# Side-chain changes in a nanobody designed against the deacylase GEK1

The starting design is a 122-residue nanobody (VHH) that lies against the D-aminoacyl-tRNA deacylase GEK1 of *Arabidopsis thaliana* mainly through its CDR3 loop, with further contacts from CDR1 and the framework. All structures and effects on binding described here are computed, not measured.

Target sequence: MVTLIVATTADPASINPAAALLAMPGWTAGPILPPDIKSFSNKQTRVIQHDRSIVKEDDLDLRWEEATGEVVDEVIFLSRHTAVSNRPALTVHPIGVLHLKDGESPPQGGKPGWAALPSTRIGPWFRLLKKMAEAHGLVPEFEITLEATHHGPITNKPTMFLEIGSTEEYWKRQDAAQVMALLMWEGLGLGGSEEVGKWKSETGKRKVLLGIGGGHYAPRHMDIALKDDIWVGHLLSGYSLPMEDPTQTKTTPGENYIGGNWRQSIKAAFEATKASFPGGEILAHLDHKSFKGWQKKAITEFLAEESINVGKPNDFT

Starting nanobody sequence: QGQLVESGGGLVQPGGSLRLSCADAGSIFSDYAMAWYRQAPGKERELVARISSGGSTNYADFVKGRFTISRDNAKSTLYLQMNSLKPEDTAMYYCAATEVYSDYGETYYDYWGQGTRVTVSA

Predicted structure:
Amino acid sequence: MVTLIVATTADPASINPAAALLAMPGWTAGPILPPDIKSFSNKQTRVIQHDRSIVKEDDLDLRWEEATGEVVDEVIFLSRHTAVSNRPALTVHPIGVLHLKDGESPPQGGKPGWAALPSTRIGPWFRLLKKMAEAHGLVPEFEITLEATHHGPITNKPTMFLEIGSTEEYWKRQDAAQVMALLMWEGLGLGGSEEVGKWKSETGKRKVLLGIGGGHYAPRHMDIALKDDIWVGHLLSGYSLPMEDPTQTKTTPGENYIGGNWRQSIKAAFEATKASFPGGEILAHLDHKSFKGWQKKAITEFLAEESINVGKPNDFT
Amino acid sequence: QGQLVESGGGLVQPGGSLRLSCADAGSIFSDYAMAWYRQAPGKERELVARISSGGSTNYADFVKGRFTISRDNAKSTLYLQMNSLKPEDTAMYYCAATEVYSDYGETYYDYWGQGTRVTVSA
Repeated sequence: MVTLIVATTADPASINPAAALLAMPGWTAGPILPPDIKSFSNKQTRVIQHDRSIVKEDDLDLRWEEATGEVVDEVIFLSRHTAVSNRPALTVHPIGVLHLKDGESPPQGGKPGWAALPSTRIGPWFRLLKKMAEAHGLVPEFEITLEATHHGPITNKPTMFLEIGSTEEYWKRQDAAQVMALLMWEGLGLGGSEEVGKWKSETGKRKVLLGIGGGHYAPRHMDIALKDDIWVGHLLSGYSLPMEDPTQTKTTPGENYIGGNWRQSIKAAFEATKASFPGGEILAHLDHKSFKGWQKKAITEFLAEESINVGKPNDFT
Repeated sequence: QGQLVESGGGLVQPGGSLRLSCADAGSIFSDYAMAWYRQAPGKERELVARISSGGSTNYADFVKGRFTISRDNAKSTLYLQMNSLKPEDTAMYYCAATEVYSDYGETYYDYWGQGTRVTVSA
């Protein structure tokens, strides 16, 4: 079983970290994945480099298995990040397209209402990345942060994105690319050290964060993710939780049905998180300040109906 | 942070004017791209206008020349000046905010206000 790292030559924030990783010891040329995708091998790790949109090359895990007979265990994508503020960032996030309904076409890949299996490494590698970025002098220039769950491509195995942002100047930064390569080198144990962030059957009843609400950079959930031994599943920002104000709908008086895709989003994210963390204790953490009273009540009631446990920050120990 | 509150809606005659405001109690207002959306009864929510963090604006075709979006970062407030109002402008108006741009043109907002109602009497 192998880890598949995916880069695209179309994006300097993608290809530069991949190149920095490939400059380290132990890489050999691998097979060409159809149609013409180069690959490289080191121990249990495979790097592929394509030239297309990173969010639209679907099923690369299944395509690798078909071409090589090797089963993919997880997928790691290397990509750029674009922020409104233009501030530099190094980011980690799960993927999914939870805000769209069946029949809608997602312009950033994936499929409507879908949450990928989150990589178990999201939490541990976020903390490792922060430590490495600090040690290499990238902080405070670069903000080190999680991002909420978003976009494709379609994958079938545990998945995460590693990103450099937020402008072309920073996408090209070689010191940032080297820190991302060191993260992958150490995190995958390629230098001979113990790998970081793999979920084993012995890991047991560790706490797993399911983030609900807030902005794109998960500000209320980040303090929890920084705690030792906390694992991170999906993080649903407001755009993954469309809720229709019941006072604006034509529902029957006295009926408080709350439309929008928020129930399906929460359930898809929870089920994907549960599948990635067998035996884990999943705790939904609500960014309370991001919700109005009617939203908070509805979400809390839905979580109870689905037997999804709610955690306050102190419950993550 | 991310709690948006609209005001300034009301009842107005055709040809009249209203100024909508959207206040953010959060500390990072200047990091947001902002927008006004509206939803008329029985219709889908639609974009009215948007403004980048740096002040660049974009308007839906149906409101160009009549409405002006603006922001005051020092006051953490977004505005929509609405002139020459028509009965078809009757809707609930929402402000929205996001911290990210989509690489592929799709923008979904993480923060939404409760809305303020505008009624233009026929």

Numbering runs sequentially along each chain and follows no antibody scheme. In CDR3, E99 pairs its backbone with that of target V84, Y108 rests on target H99 and Y239, and D110 and Y111 sit along the target's G214–H216 loop. Binder D31 forms a salt bridge with target R87, while the framework reaches target Q248 and K292. Each design is made from, and compared with, the best one so far, called the incumbent.

## Y108->V

With Y108->V, predicted affinity falls sharply, and the starting design is kept. The tyrosine lies against target H99 and Y239, whereas the valine cannot be placed reliably. A short, branched side chain probably cannot supply the reach and flat surface that these target rings favor.

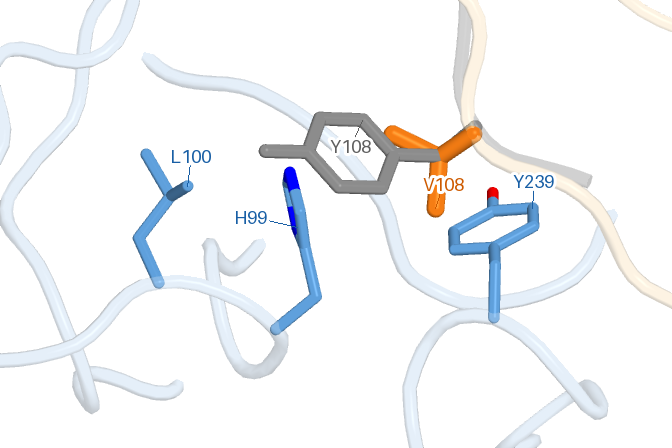
Y108->V beside target H99, L100 and Y239, with the old side chain in gray, the new one in orange and target residues in blue. The close-ups each come from a single predicted structure, whose polar contacts are dashed; only those that persist from model to model count as bonds in the text.

## Y101->I/D103->E

The pair Y101->I/D103->E leaves predicted affinity about the same and is not retained. Isoleucine covers target V84 as tyrosine does, suggesting that either nonpolar surface serves. Binder D103 has a salt bridge to target R80 and a hydrogen bond to target T82, while E103 only grazes target Q108. New framework contacts, including a hydrogen bond from Y94 to target D245, may offset the loss.

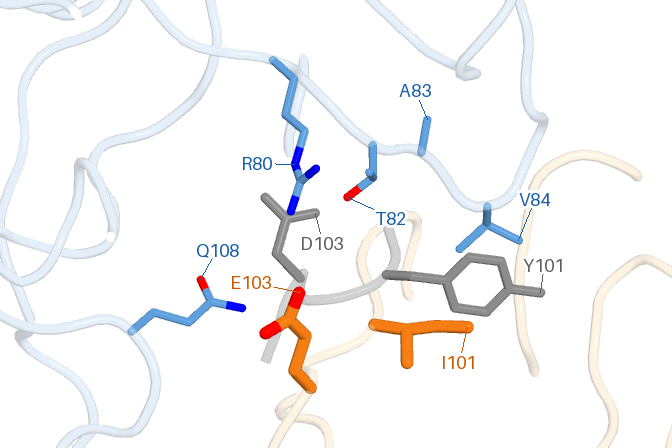
Y101->I/D103->E with target R80, T82, V84 and Q108.

## D103->E/E106->Y

The D103->E/E106->Y design ranks level with the incumbent, which stays. Here E103 preserves the salt bridge to target R80, though not the hydrogen bond to target T82. Binder Y106 keeps the glutamate's contact with target P107 and extends to target H99. The changes may cancel, or each may matter little.

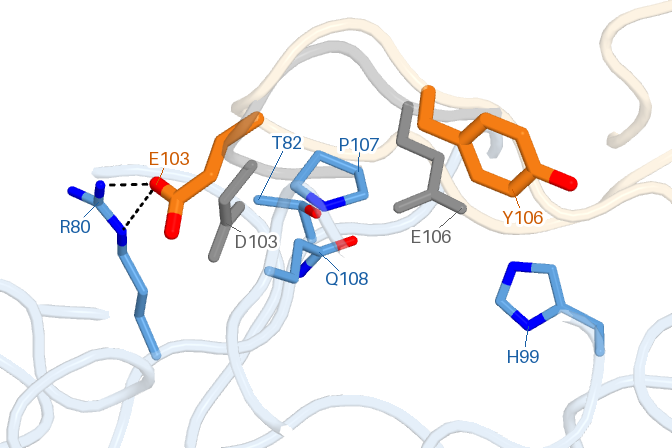
D103->E/E106->Y with target R80, T82, H99, P107 and Q108.

## Q1->E/S76->N/D103->E

Predicted affinity rises slightly with Q1->E/S76->N/D103->E, and this design becomes the incumbent. The changed residues do not explain the gain: binder position 1 stays at the fringe, position 76 makes no lasting contact, and E103 gives up target R80 and T82 for a light touch on Q108. Elsewhere, binder Q3, Q39 and Y94 engage target K289, Q248 and D245, respectively. The framework may be better seated, but no single change can be credited.

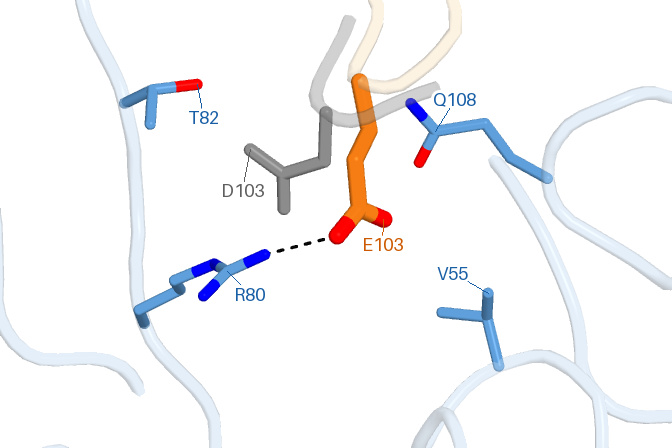
D103->E with target V55, R80, T82 and Q108.

## R50->G/V100->Y

R50->G/V100->Y is predicted to boost binding, and both changes are carried forward. Binder V100 contacts only target H216 in the incumbent. Tyrosine keeps that contact, reaches target H150 and hydrogen-bonds to target Q108, while the neighboring binder Y101 gains a backbone hydrogen bond to target T82.

A ring with a polar tip plausibly suits this histidine-lined site. Binder position 50 has no stable target contact before or after, but removing the arginine could give CDR3 room, so the gain belongs to the pair.

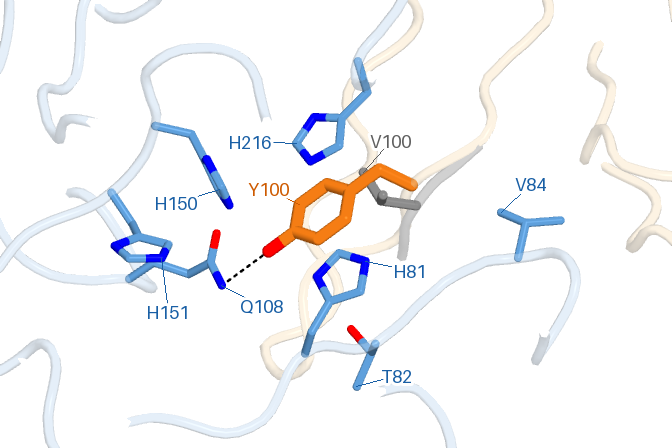
V100->Y among target H81, T82, Q108, H150, H151 and H216.

## Y111->H

Y111->H ranks worse and is dropped. Tyrosine lies over target G214, G215 and S290 and hydrogen-bonds to the G215 backbone, whereas histidine only brushes the glycines. Glycines leave the main chain exposed to a flat ring, and the smaller, more polar histidine appears to cover it less well.

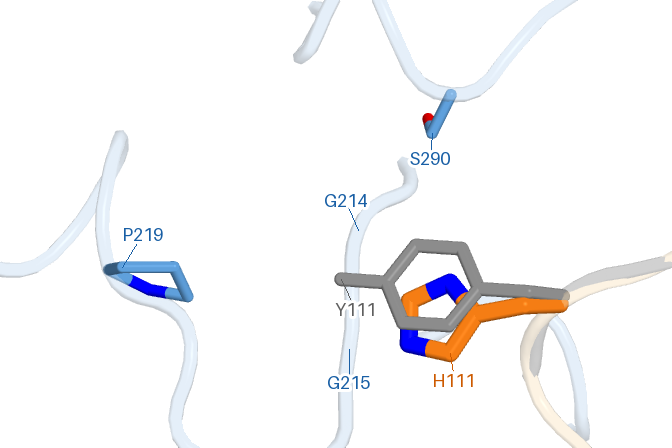
Y111->H with target G214, G215, P219 and S290.

## G2->V

Predicted affinity is essentially unchanged by G2->V, so the incumbent stands. Neither residue holds a contact with the target. The adjacent binder E1 gains contacts with target K289 and S290 but also approaches the like-charged target D287, which may cancel any benefit.

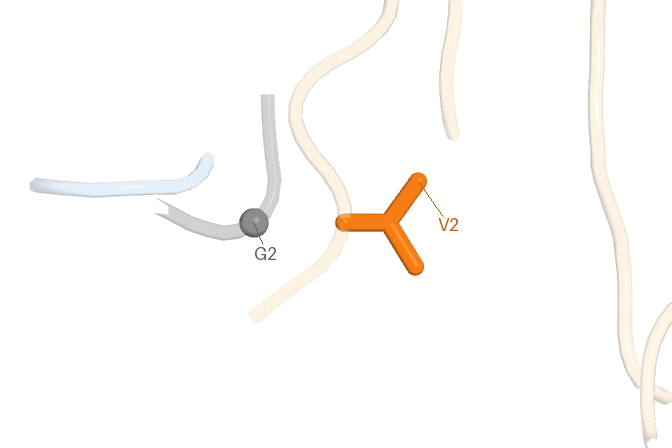
G2->V, with no target residue near enough to be drawn.

## G2->V/S27->F/S102->D

Combining G2->V/S27->F/S102->D makes no appreciable difference to the ranking, and the design is set aside. Binder V2 skims target K289, and position 27 makes no persistent contact in either form. Binder D102 still leans on target Q108 but lacks the serine's hydrogen bond, and binder Y100 also loses its bond to that residue. A new salt bridge from framework E44 to target K101 may compensate.

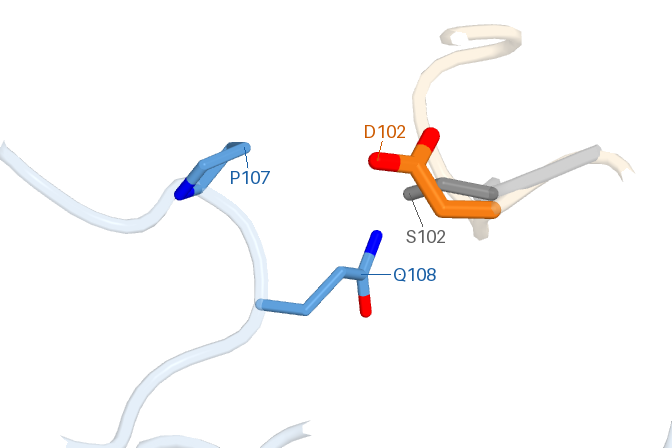
S102->D beside target P107 and Q108.

## E1->Q/Y104->S/E106->Y

Predicted affinity is much lower for E1->Q/Y104->S/E106->Y, and the incumbent remains. Binder Y104 hydrogen-bonds to target S53 and spreads over target V55, P107 and Q108, whereas serine offers only a hydrogen bond to Q108. Binder E106 bonds to target H99 and rests on P107, but Y106 finds no stable partner. Binder Q1 stays peripheral. Losing contacts at two nearby CDR3 positions may loosen this stretch of the loop, although the changes are not tested separately.

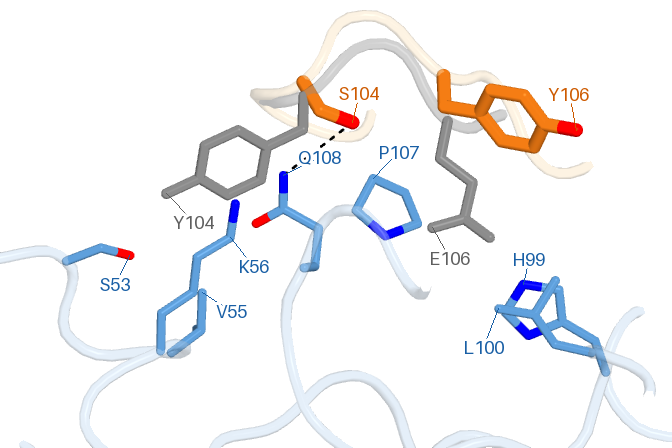
Y104->S/E106->Y with target S53, V55, H99, P107 and Q108.

## E1->Q/S27->F/Y104->S

E1->Q/S27->F/Y104->S ranks slightly better and takes over as the incumbent. Binder S104 again trades the tyrosine's broad contacts for a hydrogen bond to target Q108. Binder F27 has no settled contact, the restored Q1 is marginal, and Q3 gains a hydrogen bond to the backbone of target K289. These contacts do not clearly account for the gain.

The preceding design shares E1->Q/Y104->S, so those changes alone are unlikely to explain its steep fall. The difference lies in keeping E106, adding F27, or both.

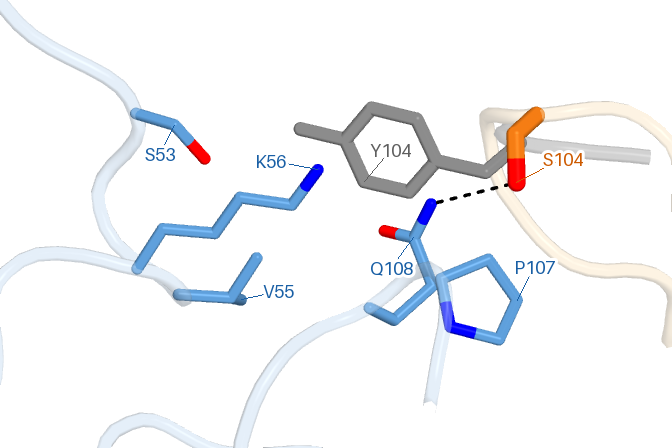
Y104->S with target S53, V55, K56, P107 and Q108.

## T77->S

With T77->S, predicted affinity holds steady, and the change is not adopted. This framework position has no lasting contact with the target as either residue, consistent with little effect from removing a methyl group.

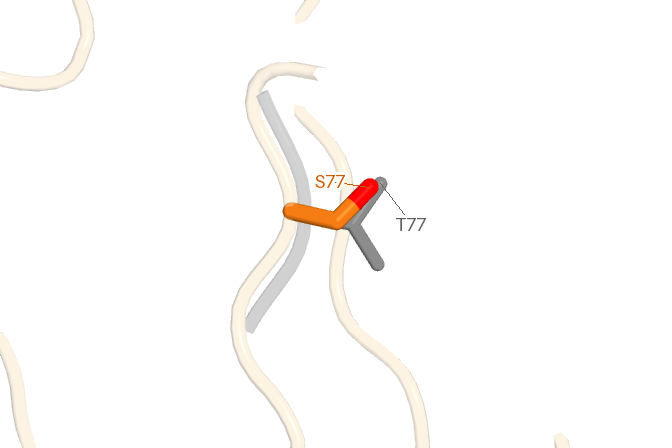
T77->S, with no target residue within drawing distance.

## Q1->E/G2->V

The Q1->E/G2->V design ranks about the same as the incumbent and does not replace it. Where binder Q1 only grazes the surface, E1 forms salt bridges with target R220 and K289. Binder position 2 remains marginal. Meanwhile, binder Q3, Y94 and W112 lose hydrogen bonds to the target. Salt bridges at an exposed rim often add little, and here they may only balance those losses.

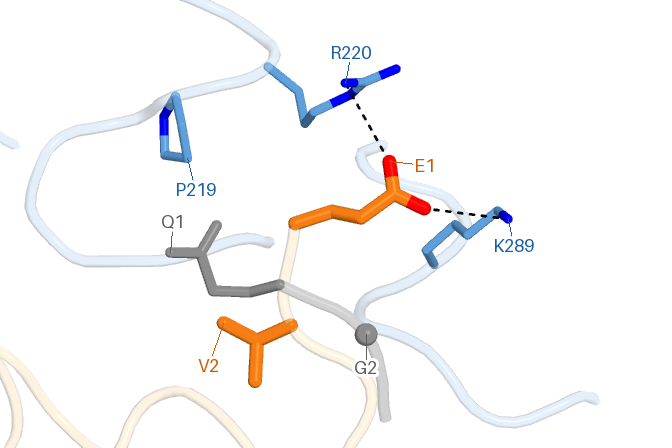
Q1->E/G2->V near target P219, R220 and K289.

## G2->V/M34->L/E106->Y

G2->V/M34->L/E106->Y is predicted to diminish binding and is discarded. Binder Y106 rests on target P107 just as glutamate does, V2 is peripheral, and position 34 makes no sustained contact. Hydrogen bonds from binder Q3, Y94 and S104 disappear. Since G2->V alone is neutral in an earlier background, suspicion falls on E106->Y or on M34->L, which alters a position usually buried in the nanobody core.

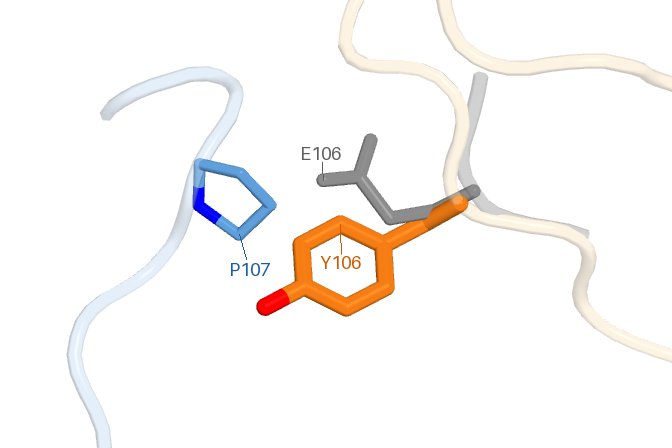
E106->Y beside target P107.

## S53->I

Predicted affinity falls with S53->I in the binder's CDR2, so serine is retained. Its hydroxyl hydrogen-bonds to the backbone of target V84. Isoleucine presses against target V84 and S85 but cannot make that side-chain bond, suggesting that a small polar partner is worth more here than added nonpolar bulk.

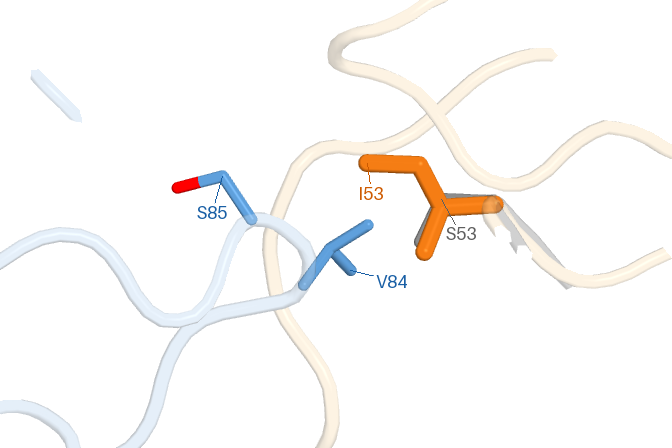
S53->I with target V84 and S85.

## The design carrying S27->F/R50->G/S76->N/V100->Y/D103->E/Y104->S

The best design overall is the incumbent established by E1->Q/S27->F/Y104->S. It ranks far better than the start, and its interface is predicted with moderate confidence. In the final model, binder E103 forms the salt bridge to target R80, a contact that comes and goes among the designs.

Final nanobody sequence: QGQLVESGGGLVQPGGSLRLSCADAGFIFSDYAMAWYRQAPGKERELVAGISSGGSTNYADFVKGRFTISRDNAKNTLYLQMNSLKPEDTAMYYCAATEYYSESGETYYDYWGQGTRVTVSA

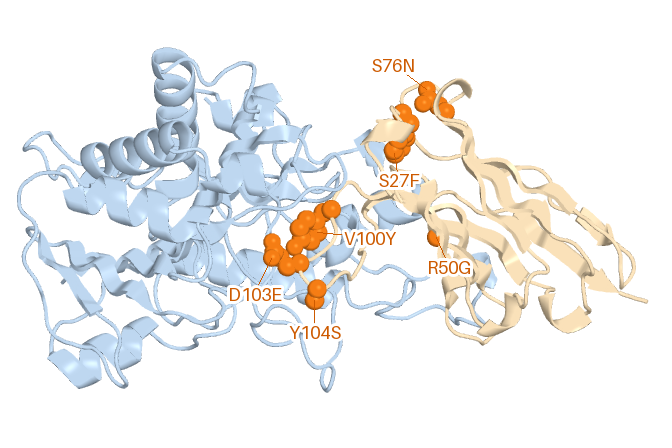
The whole final complex, with the target in pale blue, the binder in pale orange and side chains that differ from the start as orange spheres.

## What GEK1 asks of a binder

The predictions favor an interface carried by CDR3 tyrosines: Y108 against target H99 and Y239, Y111 over target G214 and G215, and Y100 against target H150 and H216. Single changes support Y108 and Y111, while Y100 is supported only together with G50. Around these rings, the models favor polar partners for exposed target backbone, notably binder S53 at target V84. Binder E99 and D110 also bond to target backbone, and D31 pairs with target R87, although these binder positions are never varied.

Binder positions 101 to 104 appear more tolerant, accepting I101, D102, E103 or S104 in particular combinations. Extra contacts at the binder's N-terminus bring no clear predicted benefit. The predictions argue against valine at 108, histidine at 111 and isoleucine at 53. More tentatively, they favor keeping glutamate at 106, since no design with tyrosine there ranks above its incumbent.